The target was an alpha-galactosidase from Bifidobacteriaceae, an enzyme of the kind that removes terminal galactose from sugars. The sequence used here may represent just one domain.

Target sequence: MPPEMIGAHVGPSPAHSTARATGLSYRAAISLEGCSGFEWNILECTDEELAVLKSFVALYKELRGLLHTGRVMHADFKDPSLRARGVVNAERTHAVWVVATVDNIRDWLAERLPVTGLDSDRTYRVRMRGEIGESHWGWVTPQWLTAAQSDGGFVVPGRLLANIGLQLPNLWPMQAIVLEFEAL

Starting binder, a 63-residue minibinder: SLAEAQIAQLRAKADAGEYSEFELRPMKNQIQHLRTDNAGTLTAAHKQRMLDIVDEATERKRQ

The two are predicted to dock like this:
């Protein structure tokens, strides 16, 4: 599979950085799913792209223990444009989910992410991890996602994560978000 | 309806100038690709209202 199938091409010109930036977050997030082959020609990266790559490597190092030893969870969606995969540790105290789009979402109200594999009797802090670069979505940001981007995160019981799920934003095509769940 | 509530939120944010031109163009593309036959109850009229809101906001940014 060519590297461009994973995300943005690394272009030699700053004029291409906006399209490349939106694809960079997708490629970085997909790499967390245990797929090797996050490929960038670092000799052709802009300073901004290198900064994102550096922050992503730091995130990967933070999460690699979980990613290599955890149990894989899947969410299936009616819309084939949406994909999500999670990894949860044995103690159910830490999980990371990657939600990605490969095309336009067709429903105006996007589906909910059922966050399974956690402990229904625990409370979790949800954070959106920004180390993958910018991610973009349409017209409305769900309130939980606004909270998940704040210092305190979004605090929620595990039973609601599994049974109600998280209302997804209408991500642009070729976008991803990384959600981290930590037991309180 | 929930669609009408979200369209009202879209209108309010657009009127407040909360969307940049960088956001409005991809947003229009997203809305154009929405289906109107989903049991989630987005009608063709709802979709056209969303497009009109985004077009009006885009025009305001170009003044």
């Amino acid at each position: 599979m060519p590297p461009e199938m994973i995300g943005a091409h690394v272009g030699p010109s700053p004029a291409h950085s906006t399209a490349r930036a939106t694809g960079l977050s997708y490629r970085a997030a997909i790499s967390l799913e245990g797929c090797s082959g996050f490929e960038w020609n670092i000799l052709e990266c802009t300073d901004e792209e290198l900064a994102v790559l550096k922050s992503f490597v730091a995130l990967y190092k933070e999460l690699r223990g979980l990613l290599h030893t955890g149990r894989v969870m899947h969410a299936d969606f009616k819309d084939p444009s949406l994909r999500a995969r999670g990894v949860v540790n044995a103690e159910r105290t830490h999980a990371v989910w990657v939600v990605a789009t490969v095309d336009n979402i067709r429903d105006w109200l996007a589906e909910r992410l059922p966050v399974t594999g956690l402990d229904s009797d625990r409370t979790y802090r949800v954070r959106m991890r920004g180390e993958i670069g910018e991610s973009h979505w349409g017209w409305v940001t769900p309130q939980w996602l606004t909270a998940a981007q704040s210092d305190g995160g979004f605090v929620v019981p595990g039973r609601l994560l599994a049974n109600i799920g998280l209302q997804l934003p209408n991500l642009w095509p070729m976008q991803a978000i990384v959600l981290e769940f930590e037991a309180l | 309806s929930l669609a009408e509530a979200q369209i009202a939120q879209l209108r309010a944010k657009a009127d407040a100038g909360e969307y940049s031109e960088f956001e409005l163009r991809p947003m229009k593309n997203q809305i154009q690709h929405l289906r109107t036959d989903n049991a989630g109850t987005l009608t063709a009229a709802h979709k056209q209202r969303m497009l009109d809101i985004v077009d009006e906001a885009t025009e305001r940014k170009r003044q």

The site consisted mostly of target loops, spanning N104 to L109, H136 to V140 and N170 to P173, with T18 contributed by a helix. It included the tryptophans W108, W139 and W172, whose broad rings offer surfaces for packing. All the structures and binding effects described here were computed, and only experiments could confirm them.

Each step mutated the binder and compared the result with the reference, the best design up to that point.

Step 1 was F22→L + L34→I. Binder F22, in helix 2, lay against target T18, H136 and W172, while L34, in the following loop, touched target D107, W108 and W139. Predicted binding was much weaker. L22 only grazed T18 and W172, I34 lost D107, and binder R35 stopped packing against target R106. Isoleucine branches close to the backbone and may have fitted this loop poorly, but the two mutations could not be judged separately.

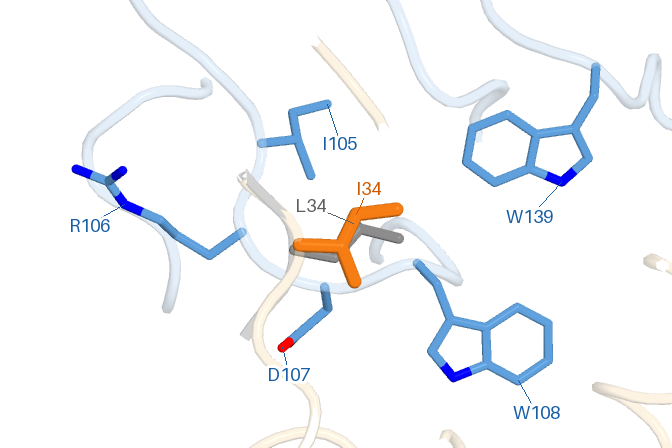
L34→I beside target R106, D107, W108 and W139, with the old side chain gray, the new one orange and target residues blue. Throughout, dashed lines are the polar contacts of just the one model drawn; the text counts only contacts that most of the models share.

Step 2 tried E23→I + M27→P, both in helix 2. Binder E23 had brushed target W172, and M27 had rested on target W139. The variant ranked far worse, and the model could not place it reliably on the target. Proline lacks the backbone NH needed for a helical hydrogen bond, so it may have distorted the helix as well as removing the methionine's packing.

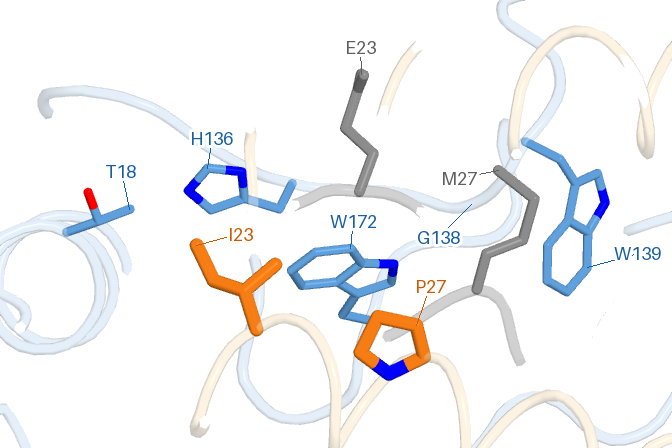
M27→P + E23→I near target W139 and W172.

Step 3 combined Q9→D + N29→T + N38→R. Binder Q9, in helix 1, lightly touched target V140; N29, in helix 2, hydrogen-bonded to target N104; and loop residue N38 had no lasting contact. This design ranked worse. Neither D9 nor R38 engaged the target steadily, T29 only skimmed N104, and binder Y19 no longer packed on target W139. The lost hydrogen bond at position 29 was one plausible cause.

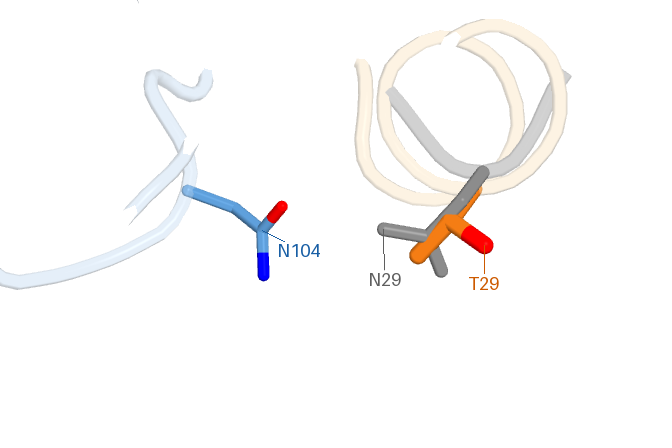
N29→T next to target N104.

In step 4 the mutations were L2→A + Y19→R + L34→F. Binder L2, in helix 1, sat on target W108. Loop residue Y19 packed against target W139 and hydrogen-bonded to its backbone, and L34 met target D107, W108 and W139. Predicted binding was stronger, and this became the reference. A2 still touched W108, R19 bonded to the backbone of target G138, and F34 lay against target I105, D107 and W108. Binder K13 and E23 gained packing on target W139 and W172 respectively, although F22 lost W172 and H33 lost a backbone bond to target R106. A flat ring may have suited the surface beside W108, but the gain belonged to all three mutations together.

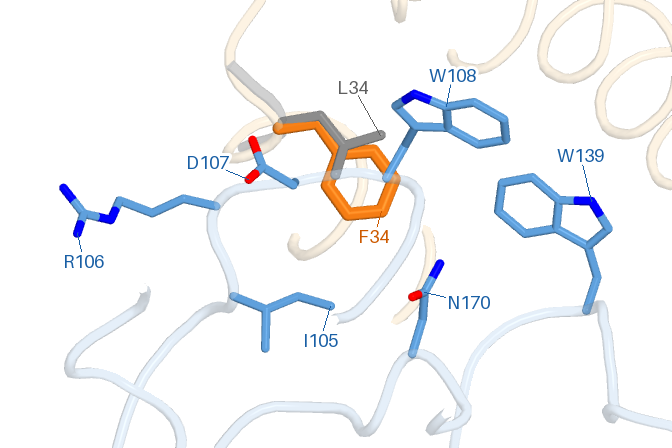
L34→F among target I105, D107, W108 and W139.

Step 5 introduced A3→M + T41→L. Binder A3, in helix 1, packed against target W108, and loop residue T41 had a backbone hydrogen bond with it. The ranking was essentially unchanged, so the reference stayed. M3 and L41 preserved those interactions, while binder A2 lost touch with W108. The larger hydrophobic side chains apparently added little, and a backbone bond can survive a change of side chain.

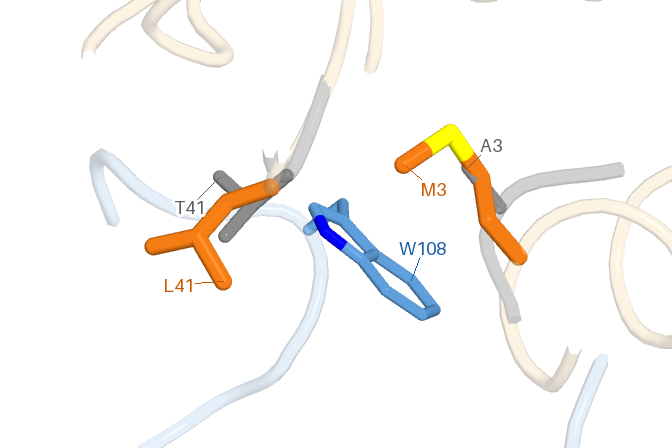
A3→M + T41→L around target W108.

Step 6 made Q6→R + P26→L + L42→A. Binder Q6, in helix 1, touched target W108 and V140 and had a backbone hydrogen bond with W139. P26, in helix 2, leaned on target W172, and loop residue L42 on W108. The result ranked far worse. Yet all three replacements kept those contacts, R6 also reached target L109, and binder M27 and Q30 gained packing. Binder A2 and E23 lost their contacts with W108 and W172. The contacts did not explain so large a drop, though alanine at 42 probably covered less of W108.

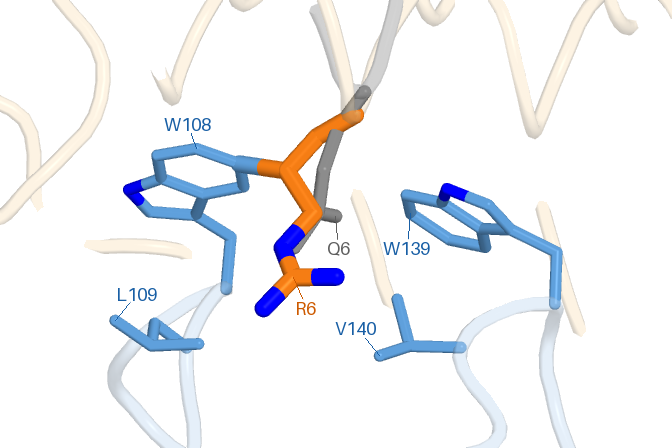
Q6→R with target W108, L109, W139 and V140.

Step 7 paired Q30→R + F34→A. From helix 2, binder Q30 hydrogen-bonded to the backbone of target N170 and L171, while F34 covered target I105, D107 and W108. Predicted binding became much weaker, and no dependable bound structure emerged. Arginine is longer than glutamine and its side chain cannot accept hydrogen bonds, while alanine leaves a ring's space empty. Either could have unsettled the interface.

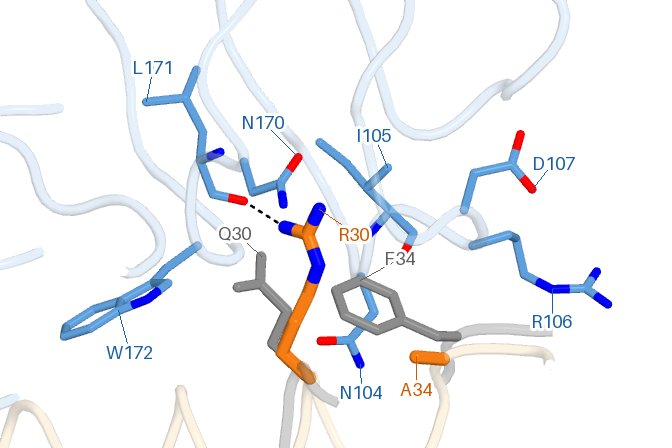
Q30→R + F34→A near target I105, D107, N170 and L171.

Step 8 was E23→M + P26→G, at two helix 2 positions that both packed against target W172. It ranked better and was carried forward as the reference. M23 stayed on W172, whereas G26 hardly touched it. Binder F22 gained packing on target H136 and W172, and F34 lost target I105. Methionine probably made a better partner for the tryptophan than charged glutamate, and removing proline may have let the helix settle. Neither explanation was tested alone.

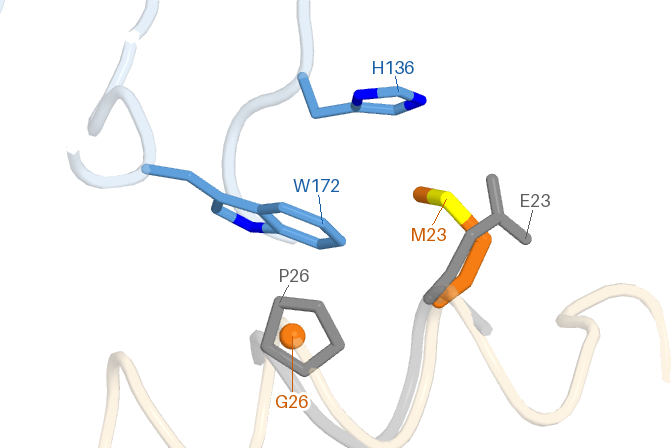
E23→M + P26→G beside target H136 and W172.

Step 9 tested A3→G + L42→R, replacing two binder residues that rested on target W108. Predicted binding weakened. G3 made no steady contact, while R42 still packed on W108. Binder F34, R35 and H46 gained interactions, but A2 lost W108 and Q6 lost its links to target W139 and V140. This suggested that helix 1 had loosened, perhaps because of the flexible glycine or the new charge nearby.

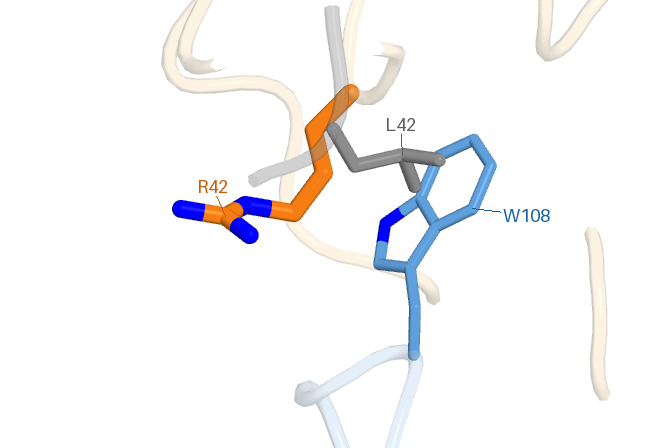
L42→R against target W108.

Step 10 brought Q30→S + F34→D. Binder Q30 bonded to the backbone of target N170 and L171, and F34 now packed against target D107, W108 and N170. The design ranked far worse, with its position on the target left uncertain. Serine was probably too short for glutamine's bonds, and aspartate would have put a negative charge beside D107 in place of a hydrophobic ring.

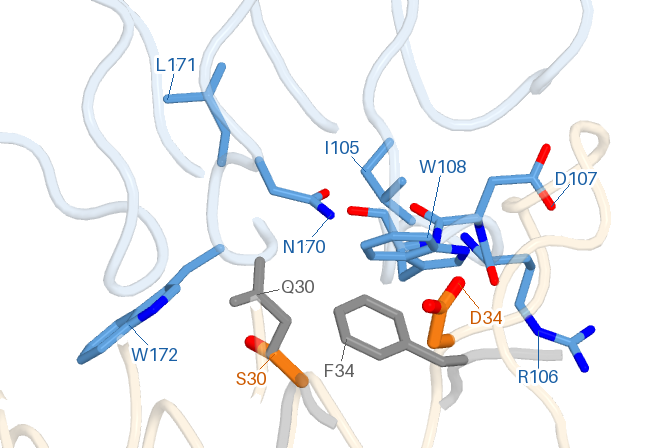
F34→D + Q30→S, overlaid on the reference's pose, near target D107, W108, N170 and L171.

Step 11 consisted of F22→Q + H33→W + T41→W. Binder F22 touched target T18, H136 and W172. H33, in helix 2, packed on target N104 and had a backbone bond with R106, while T41 just brushed target W108. Predicted binding was much weaker, and the model found no trustworthy placement. Lost hydrophobic packing at 22 or crowding by the new tryptophans could have been responsible.

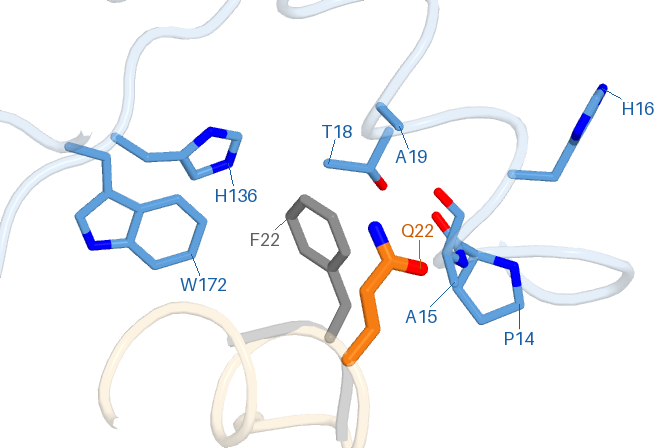
F22→Q, overlaid on the reference's pose, near target T18, H136 and W172.

In step 12, H33→R + F34→Y altered the binder's histidine beside target N104 and R106 and its ring against target D107, W108 and N170. This ranked worse. Both replacements kept their contacts and added hydrogen bonds, R33 to N104 and Y34 to N170. However, binder N29 lost its bond to N104 and Q30 its packing on N170. The newcomers may simply have competed with their neighbors for the same partners.

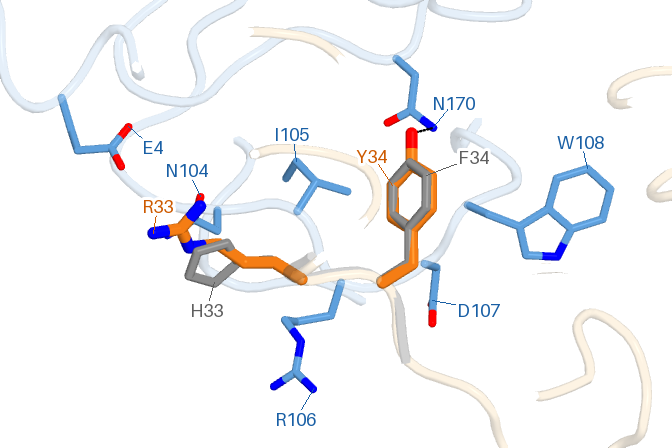
F34→Y + H33→R with target N104, D107, W108 and N170.

Step 13 applied N29→G + Q30→A to the binder amides that bonded to target N104 and to the N170–L171 backbone. Weaker binding was predicted. G29 only grazed N104, and A30 only grazed target W172. Binder H33 picked up a hydrogen bond to N104, which apparently could not make up for the missing amides.

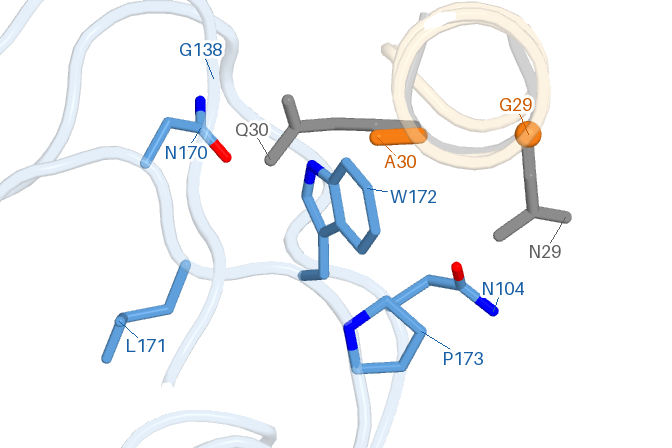
N29→G + Q30→A near target N104, N170, L171 and W172.

Step 14 was R19→F + F22→L. By then binder R19 made only slight contact with target W139, while F22 lay on target T18, H136 and W172. The variant ranked better and became the reference. F19 packed against W139, and L22 held T18 and W172 while giving up H136. Ring-to-ring packing at 19 was a likely contributor. F22→L had also appeared in step 1, so that drop probably reflected L34→I or the different surrounding residues.

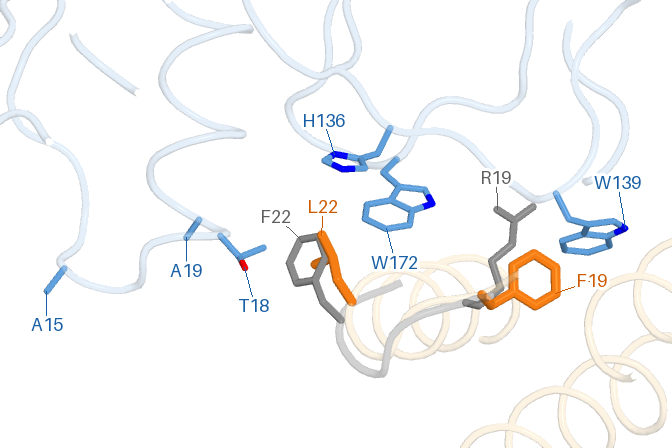
R19→F + F22→L with target T18, H136, W139 and W172.

Step 15 joined M27→R + Q30→A. Binder M27 packed on target W139, and Q30 touched target N170 and bonded to its backbone. The ranking was far worse, with no reliable model of the complex. Q30→A had been part of a milder drop in step 13, which hinted that a charge in methionine's place added to the damage, though the other mutations differed too.

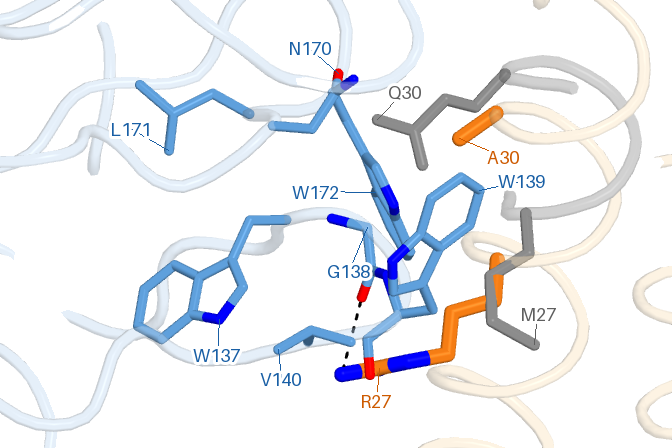
M27→R + Q30→A near target W139, N170 and L171.

Step 16 tried Q9→W + L42→K, where binder Q9 lay against target W139 and L42 against target W108. Predicted binding was much weaker, and the binder could not be positioned with confidence. Tryptophan may have been too bulky at 9, and lysine a poor substitute for leucine's nonpolar surface.

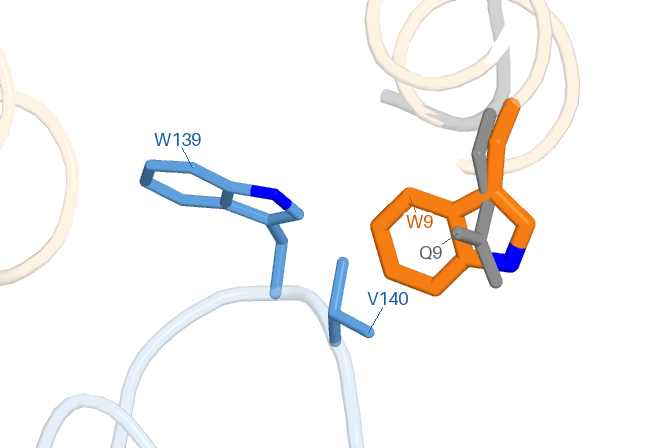
Q9→W beside target W139 and V140.

The best design overall came from step 14. It carried L2→A + Y19→F + F22→L + E23→M + P26→G + L34→F, ranked far better than the start, and had a confidently predicted interface.

Final binder sequence: SAAEAQIAQLRAKADAGEFSELMLRGMKNQIQHFRTDNAGTLTAAHKQRMLDIVDEATERKRQ

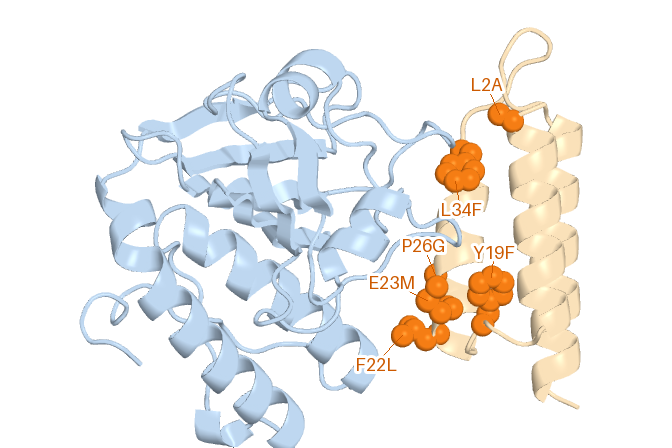
The final complex, with the target pale blue, the binder pale orange and side chains that differ from the start as orange spheres.

The predictions favored a binder that covered the target's tryptophans with mostly nonpolar side chains. Target W108 was met by binder F34 and L42, along with A2, A3, Q6 and T41. Target W139 was surrounded by binder F19, M27, L10, I31 and M50, with Q9 alongside. Target W172 took binder L22 and M23, with little bulk needed at 26.

Polar contacts complemented this packing. The favored designs kept binder Q30 bonded to the target N170 backbone, N29 and H33 at target N104, and K13 bonded to the target W139 backbone. Binder R35 paired backbones with target R106 and formed a salt bridge with D107, though it was never mutated.

The predictions disfavored variants that replaced Q30, shortened N29, put proline or arginine at 27, or placed alanine or a positive charge at 42. At 34, phenylalanine appeared in better designs than smaller, acidic or hydroxyl-bearing alternatives did. Because every step changed several residues at once, these preferences remained inferences about combinations.